The starting design was an antibody Fv directed at putative replication factor A protein 3 from Phlebotominae sand flies.

Target sequence: MSDPLRTIVNGASLRINVGKQVSIIVKVDTYDIPGTLLKGITTDDATINVNLSAPLETNLRNRWVEVIGQASRPDTINNAEVIIFPDDGQELDKKSHNMMIQFLSNAPNVYSIR

Starting heavy chain (HC) and light chain (LC): VH: QVQLVQSGAEVKKPGESVKVSCKASGYNAEYLTIHWVRQAPGQGLEWMGWIFLKSGKTQYNEKFKGRVTITADKSTSTAYMELSSLRSEDTAVYYCARYEIDYAYWGQGTTVTVSS VL: DIQMTQSPSSLSASVGDRVTITCKASQNIDDYLAWYQQKPGKAPKLLISSASNLASGVPSRFSGSGSGTDFTLTISSLQPEDFATYFCQQYLDSPLTFGQGTKVEIK

Here is the predicted structure of the unmutated complex.
């Protein structure tokens, strides 16, 4: 079984991936009730808006999560789902994550091979 | 710009049901959550429940004990609230609303009067 | 359920007065508090979200403060259009609940 291809981005690279299925790591800032419109802060400190495909089922404020969805605008992801990391006892290494994203952006065929 | 337009006023007898509509216009509605809130004469606001238009998922205030049913028609971007087994204390203005982080959009309200 | 208690239930004030309305939650709601203004026959209008965030288009004479259980709405210089009923609302947890309202009347 293979998953659909998705482009791993941060706040800076999101704007050049509009129209694509993306994966982005954010710290959840806030969301509406019942958690269908979410504001998150990326690993490179950009604010993005996330339109979820379903209401959140648990309180995720101030948690780091992965958001997978369709980039619709330079700061917006639509039809998104949230994936909670299995263990949040480790601090996210934002600098290493951003450097990895920059490397992957310069090697475009890596994501296409499944 | 979001607009929420509700159906007109209703007069009902105890034991009947009422169904109020809330039509969203001026935007792509699939990501909206529509809340229903009522206000009895001279009283405060009471939250009844919400529906997420994309999935049809709902949550209800348990106070109404299954008397409220909230539904949606995605093709017309319309939410409906049905309240059954009406009592005189259900006389109120019924609002639909969309809450956002920096703004809230409210329908104009629908007056429902329950009298014998 | 999280109960919201407003004080006072009503007040009389003159144009130019500083008006303060308080709201107390029955349990910690962090900053998940909104303030609304409602005029007779109209739907409520959002003034403040997240306890202190001024909503779009709302005059700067309105401000909100507090966190946890105790919150305050302040109107620094009351204007004729500010005579209305004001409600607080918690939105941390279901069911969403409102304060009973504070009616601000012209003296």
């Amino acid at each position: 079984m293979s998953d659909p291809l998705r482009t791993i981005v941060n706040g800076a690279s999101l704007r050049i991936n509009v129209g694509k299925q993306v994966s982005i790591i954010v710290k959840v800032d806030t969301y509406d009730i019942p958690g269908t419109l979410l504001k998150g802060i990326t690993t490179d400190d950009a604010t993005i808006n996330v339109n979820l495909s379903a209401p959140l089922e648990t309180n995720l404020r101030n948690r780091w999560v992965e958001v997978i969805g369709q980039a619709s605008r330079p700061d917006t992801i639509n039809n998104a789902e949230v994936i909670i990391f299995p263990d949040d006892g480790q601090e996210l290494d934002k600098k290493s994550h951003n450097m990895m994203i920059q490397f992957l952006s310069n090697a475009p065929n890596v994501y296409s091979i499944r | 710009q979001v607009q929420l337009v509700q159906s007109g006023a209703e007069v009902k007898k105890p034991g009947e049901s009422v169904k109020v509509s809330c039509k969203a216009s001026g935007y792509n509605a699939e990501y909206l959550t529509i809340h229903w809130v009522r206000q009895a004469p001279g009283q405060g606001l009471e939250w009844m429940g919400w529906i997420f238009l994309k999935s049809g998922k709902t949550q209800y205030n348990e106070k109404f004990k299954g008397r409220v049913t909230i539904t949606a028609d995605k093709s017309t971007s319309t939410a409906y609230m049905e309240l059954s087994s009406l009592r005189s204390e259900d006389t109120a203005v019924y609002y639909c609303a969309r809450y956002e982080i920096d703004y809230a959009y409210w329908g104009q309200g629908t007056t429902v009067t329950v009298s014998s | 359920d999280i109960q919201m208690t407003q004080s006072p239930s009503s007040l009389s004030a003159s144009v130019g007065d500083r008006v303060t309305i308080t709201c107390k939650a029955s349990q910690n709601i962090d900053d998940y508090l909104a303030w609304y203004q409602q005029k007779p026959g109209k739907a409520p209008k959002l003034l403040i979200s997240s306890a202190s965030n001024l909503a779009s288009g709302v005059p700067s004479r309105f401000s909100g403060s507090g966190s946890g259980t105790d919150f305050t709405l302040t109107i620094s210089s009351l204007q004729p259009e500010d005579f209305a009923t004001y409600f607080c609302q918690q939105y941390l947890d279901s069911p969403l609940t409102f304060g009973q309202g504070t009616k601000v009347e012209i003296k």

Nothing was measured in a lab: both the structures and the effects of mutations were computed predictions. Residues are numbered sequentially along each chain.

The Fv sat mainly on target loops. HC Thr33, His35, Trp50 and Phe52, with LC Tyr91 and Leu96, gathered around target Ile33, Pro34, Thr36 and the stretch from Ser53 to Pro55. HC Tyr31 reached target Asn51, Asn78 and Asn79, while LC Asp31 and Tyr32 met target Arg61. This design was the first parent sequence.

## Variant 1

Phenylalanine in place of HC Glu100, asparagine in place of HC Ile101 and glutamate in place of LC Tyr32 gave a large predicted gain in affinity. HC Glu100 had only grazed target Leu37, whereas the new ring packed against target Tyr31, Asp32 and Leu37. HC Asn101 gave up target Lys39 but hydrogen-bonded to the backbone of target Tyr31. LC Glu32 traded target Arg61 for hydrogen bonds to target Tyr31 and Asn59. Better burial and new bonds plausibly shared the credit, and this became the parent sequence.

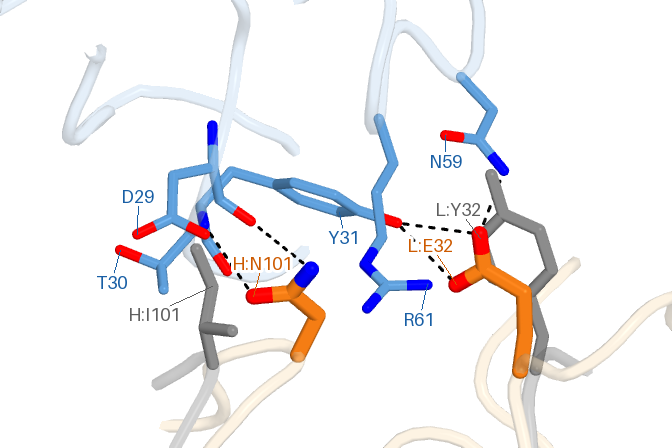
HC Ile101 to Asn and LC Tyr32 to Glu near target Thr30, Tyr31, Asn59 and Arg61, with old side chains (overlaid on the new pose) gray, new ones orange and target residues blue. Each close-up shows one of several predicted models, with close polar atoms joined by dashes; some don't hold up in repeat predictions, and the text doesn't count them.

## Variant 2

With phenylalanine in place of HC Tyr31, aspartate in place of LC Ser50 and phenylalanine in place of LC Leu96, predicted affinity decreased sharply. Lacking the hydroxyl, HC Phe31 lost the hydrogen bond to target Asn79's backbone, along with packing on target Leu52. LC Phe96 let go of target Ile33. A new salt bridge from LC Asp50 to target Arg61 apparently could not compensate.

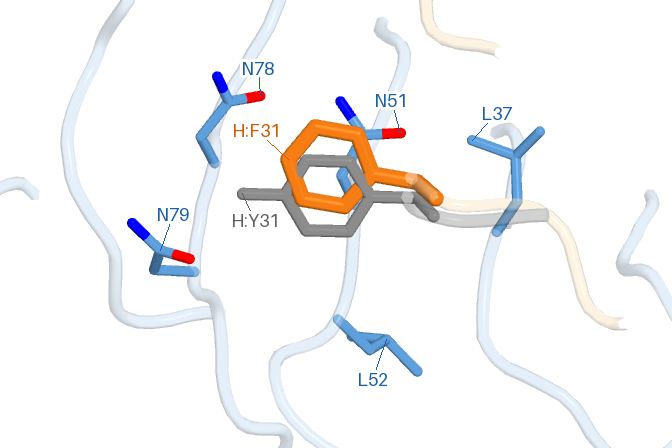
HC Tyr31 to Phe beside target Asn51, Leu52 and Asn79.

## Variant 3

Proline in place of HC Tyr31, valine in place of HC Tyr99 and tryptophan in place of LC Leu92 were expected to reduce affinity. HC Pro31 kept only target Asn51, while HC Val99 preserved both backbone bonding and packing with target Ile33. LC Trp92 reached target Arg61, but LC Asp31 lost its salt bridge there.

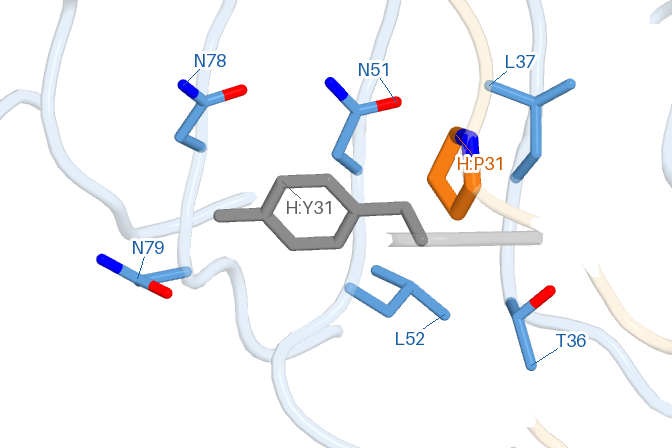
HC Tyr31 to Pro near target Thr36, Asn51 and Asn78.

## Variant 4

Tryptophan in place of HC Tyr31, with isoleucine in place of both HC Thr33 and Phe52, brought a large predicted loss. HC Trp31 missed target Leu52 and Asn79. HC Ile33 exchanged a hydrogen bond to target Thr36 for packing, and HC Ile52 retained only target Pro55, suggesting that a branched chain covered this surface less well than a ring.

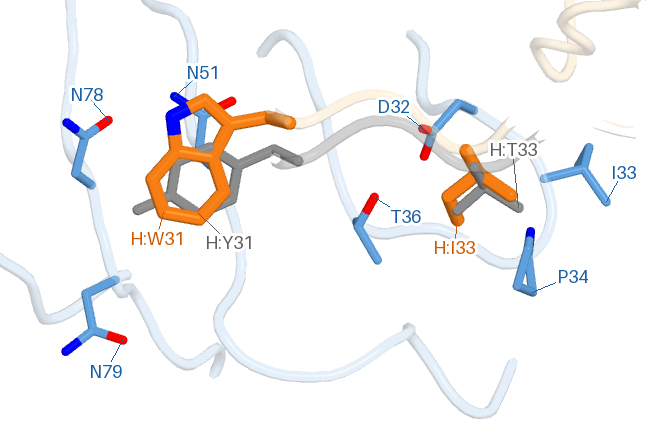
HC Tyr31 to Trp and Thr33 to Ile near target Pro34, Thr36 and Asn51.

## Variant 5

Phenylalanine in place of LC Leu92 left predicted affinity about the same. The leucine had merely brushed target Asn59 and the ring found no lasting partner, as befits a peripheral position.

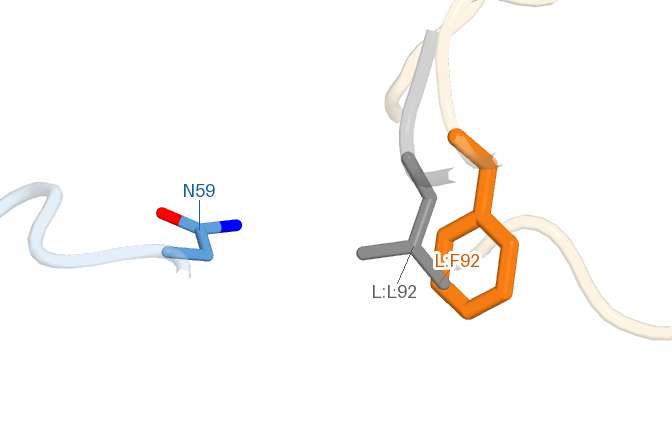
LC Leu92 to Phe near target Asn59.

## Variant 6

Glutamate in place of HC Tyr31, isoleucine in place of HC Tyr99 and methionine in place of HC Phe100 were expected to reduce affinity greatly. HC Ile99 still held target Ile33, but HC Glu31 touched only target Asn51 and HC Met100 lost target Leu37. HC Phe52 also slipped off target Ser53 and Pro55, so several patches thinned together.

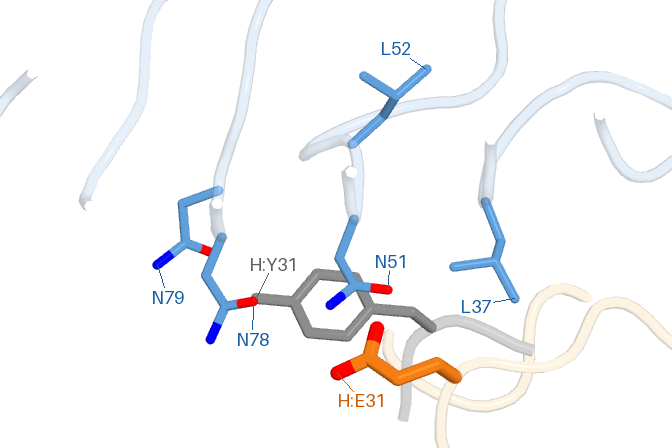
HC Tyr31 to Glu near target Asn51, Leu52 and Asn78.

## Variant 7

Predicted affinity held steady with asparagine in place of HC Asp102. Packing on target Thr30 became a hydrogen bond, while LC Leu96 lost target Ile33. The negative charge seemed dispensable.

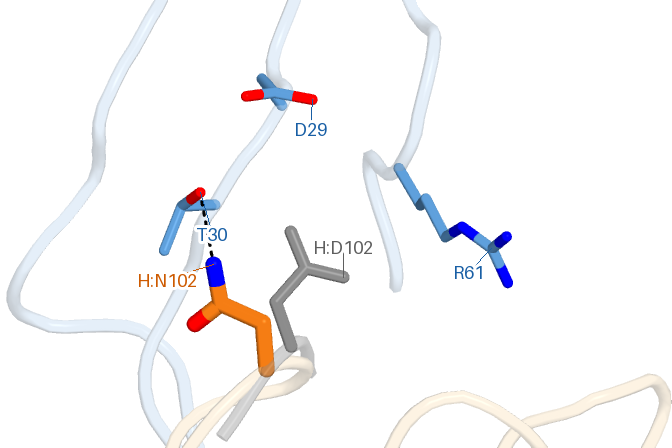
HC Asp102 to Asn beside target Thr30.

## Variant 8

Glutamate in place of HC Phe52 caused a large predicted loss on its own. The ring had covered target Thr36, Ser53, Ala54 and Pro55; without it, the Fv could not be placed reliably. This uncharged patch probably offered a carboxylate little in return for shedding its water.

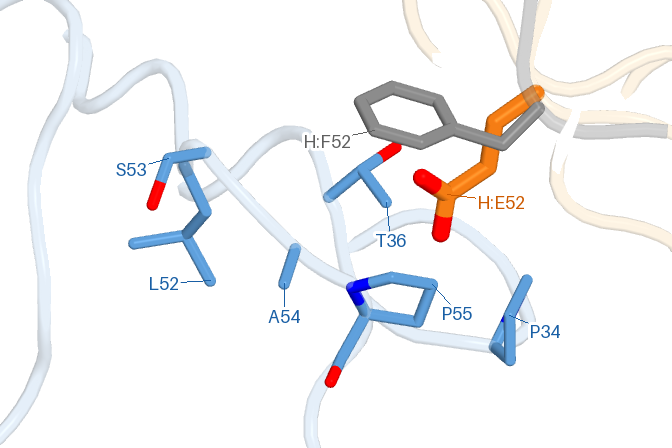
HC Phe52 to Glu, overlaid on the parent pose, near target Thr36, Ala54 and Pro55.

## Variant 9

Predicted affinity decreased steeply with threonine in place of HC Tyr31, glutamine in place of HC Phe52 and valine in place of HC Asp102. No dependable pose emerged, so new contacts were unknown. Removing two extensively packed rings was a plausible cause.

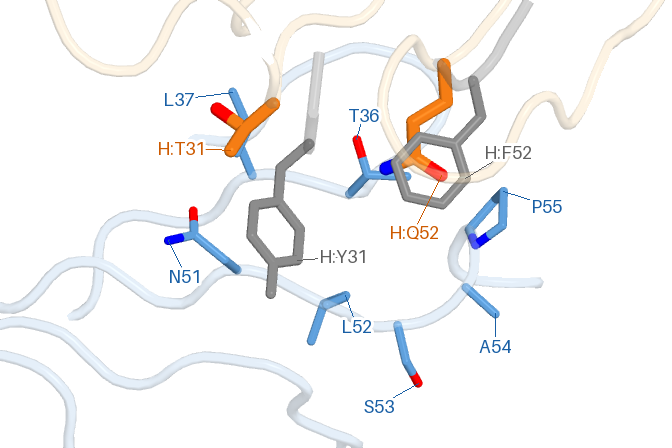
HC Tyr31 to Thr and Phe52 to Gln, overlaid on the parent pose, near target Thr36, Asn51 and Pro55.

## Variant 10

Aspartate in place of both HC Tyr31 and Asn101, with methionine in place of HC Phe100, produced a large predicted loss. The binding geometry became uncertain. Besides removing two rings, the mutations may have brought negative charge too close to target Asp29 and Asp32.

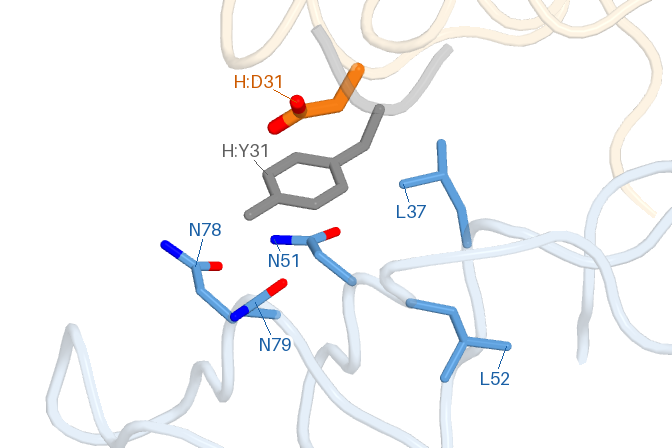
HC Tyr31 to Asp, overlaid on the parent pose, near target Asn51, Asn78 and Asn79.

## Variant 11

Tyrosine in place of HC Phe52, methionine in place of HC Phe100 and threonine in place of HC Asn101 had little effect on predicted affinity. HC Tyr52 kept most of the ring packing and hydrogen-bonded to target Leu52's backbone. HC Met100 this time matched the phenylalanine's contacts, and HC Thr101 preserved the bonds to target Tyr31. Each appeared to do much of its predecessor's job.

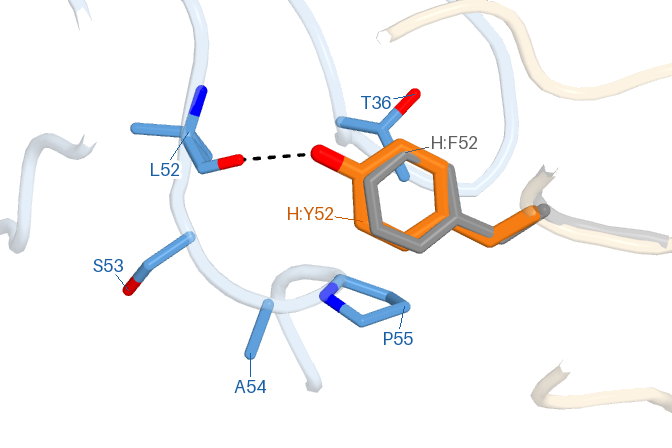
HC Phe52 to Tyr beside target Thr36, Leu52 and Pro55.

## Variant 12

Valine in place of HC Thr33 was expected to enhance affinity. Threonine had packed on target Pro34 and hydrogen-bonded to target Thr36; valine packed on both. The two side chains are similar in shape, so a methyl group seemingly suited this spot better than a hydroxyl. The mutation entered the parent sequence.

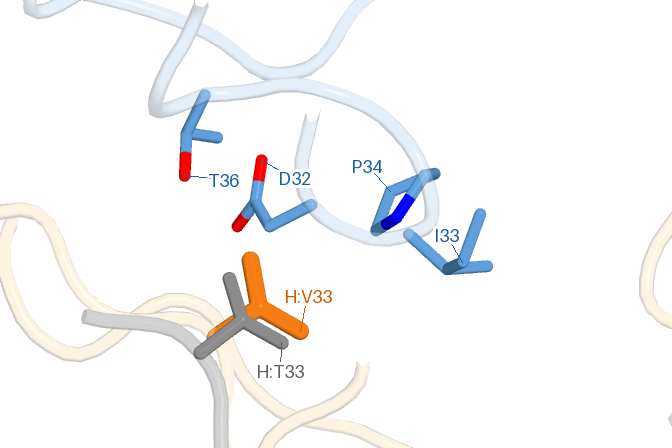
HC Thr33 to Val beside target Pro34 and Thr36.

## Variant 13

Asparagine in place of HC Tyr99 was predicted to be roughly neutral. It left target Ile33 for Asp32, and HC Phe100 lost some packing. New hydrogen bonds from HC Tyr27 to target Ser72 and from HC Asn28 to target Asn78 may have balanced this.

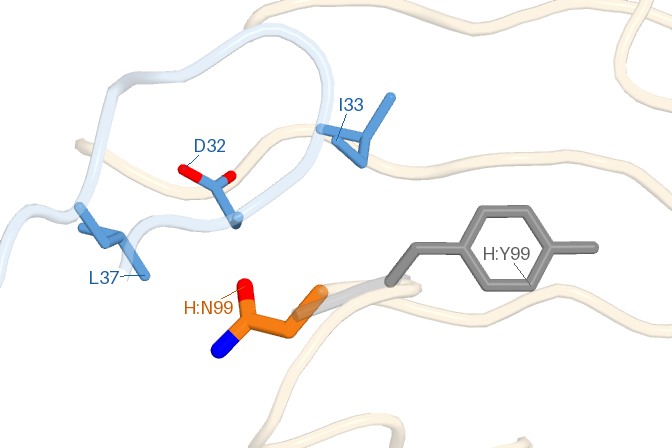
HC Tyr99 to Asn near target Asp32 and Ile33.

## Variant 14

A large predicted loss followed methionine in place of HC His35, arginine in place of HC Phe100 and asparagine in place of LC Leu92. HC Met35 still packed on target Ile33 but lost the hydrogen bond to its backbone. HC Arg100 abandoned the ring's contacts, even with acidic target Asp32. LC position 92 stayed out of contact, making the HC mutations the likelier causes.

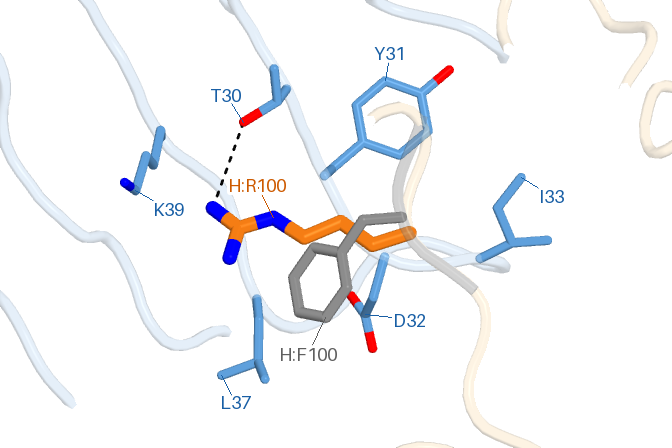
HC Phe100 to Arg near target Tyr31, Asp32 and Leu37.

## Variant 15

With phenylalanine in place of HC Tyr27, predicted affinity decreased. Contact with target Arg73 vanished, HC Tyr31 lost target Asn78 and Asn79, and HC Phe52 lost target Ser53, although HC Arg98 gained a salt bridge to target Asp32. The hydroxyl may have helped position the first HC loop.

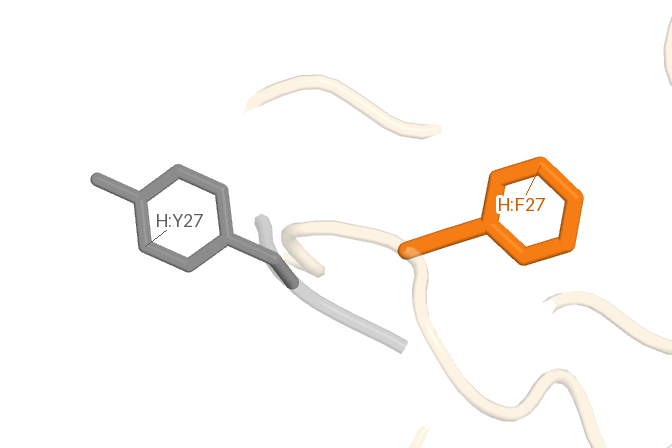
HC Tyr27 to Phe, with the parent overlaid on the new pose and no target residue close enough to draw.

## Variant 16

With leucine in place of both HC Ala29 and LC Tyr91, and glutamate in place of LC Asp31, predicted affinity increased. Direct contacts did not explain this: HC Leu29 made none, LC Glu31 lost the salt bridge to target Arg61, and LC Leu91 only skimmed target Ile33. An indirect shift may have helped, since HC Asn28 now bonded to target Asn51, HC Asn101 to target Asp29's backbone, and HC Lys57 to target Glu57. All three mutations joined the parent sequence.

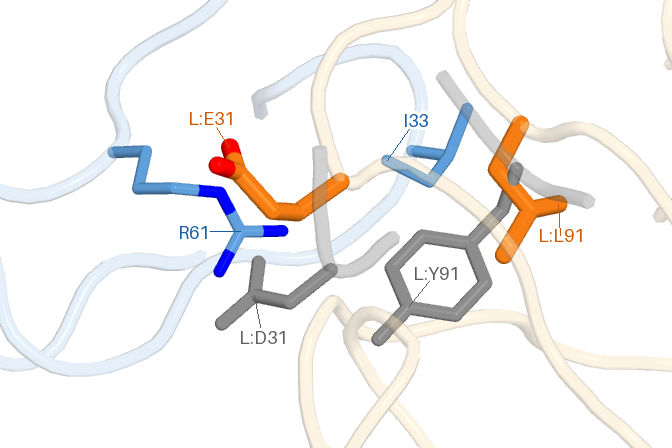
LC Asp31 to Glu and Tyr91 to Leu near target Arg61 and Ile33.

## Variant 17

Leucine in place of LC Ser50 made no appreciable difference to predicted affinity. Packing replaced a hydrogen bond to target Arg61, and LC Glu31 formed a salt bridge with that arginine, apparently an even trade.

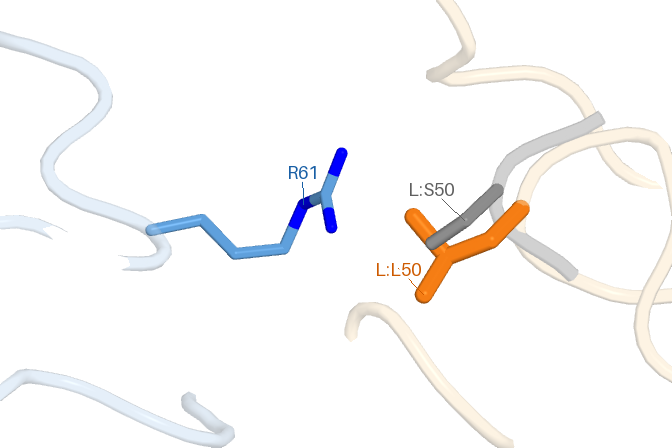
LC Ser50 to Leu beside target Arg61.

## The final design and the target's preferences

Variant 16 was best overall, with a confidently modelled interface and a large predicted gain over the start. It carried HC Leu29, Val33, Phe100 and Asn101, and LC Glu31, Glu32 and Leu91.

Final sequences: VH: QVQLVQSGAEVKKPGESVKVSCKASGYNLEYLVIHWVRQAPGQGLEWMGWIFLKSGKTQYNEKFKGRVTITADKSTSTAYMELSSLRSEDTAVYYCARYFNDYAYWGQGTTVTVSS VL: DIQMTQSPSSLSASVGDRVTITCKASQNIDEELAWYQQKPGKAPKLLISSASNLASGVPSRFSGSGSGTDFTLTISSLQPEDFATYFCQQLLDSPLTFGQGTKVEIK

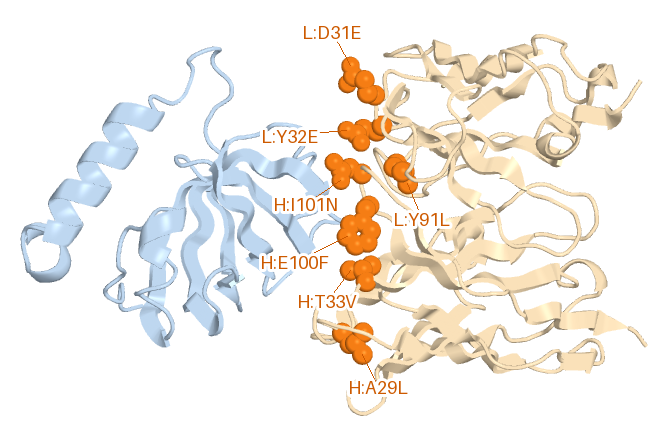
The final complex, with the target pale blue, the binder pale orange and mutated side chains as orange spheres.

The predictions favored an aromatic ring at HC 52 over target Thr36 and Ser53 to Pro55, with valine at HC 33 against target Pro34 and Thr36. They also favored tyrosine at HC 31, spanning target Asn51 to Asn79: every variant replacing it lost predicted affinity, though each carried other mutations.

Around target Tyr31, the better designs had a bulky nonpolar residue at HC 100, a small neutral polar one at HC 101 and glutamate at LC 32. They also kept HC His35 bonded to the target backbone. HC 99 and 102 and LC 50 and 92 tolerated the single substitutions tried.

The predictions argued against glutamate at HC 52 and against removing the hydroxyl of HC Tyr27. Less certainly, they disfavored charged residues at HC 31, 100 and 101, where packing and uncharged hydrogen bonds carried the interface.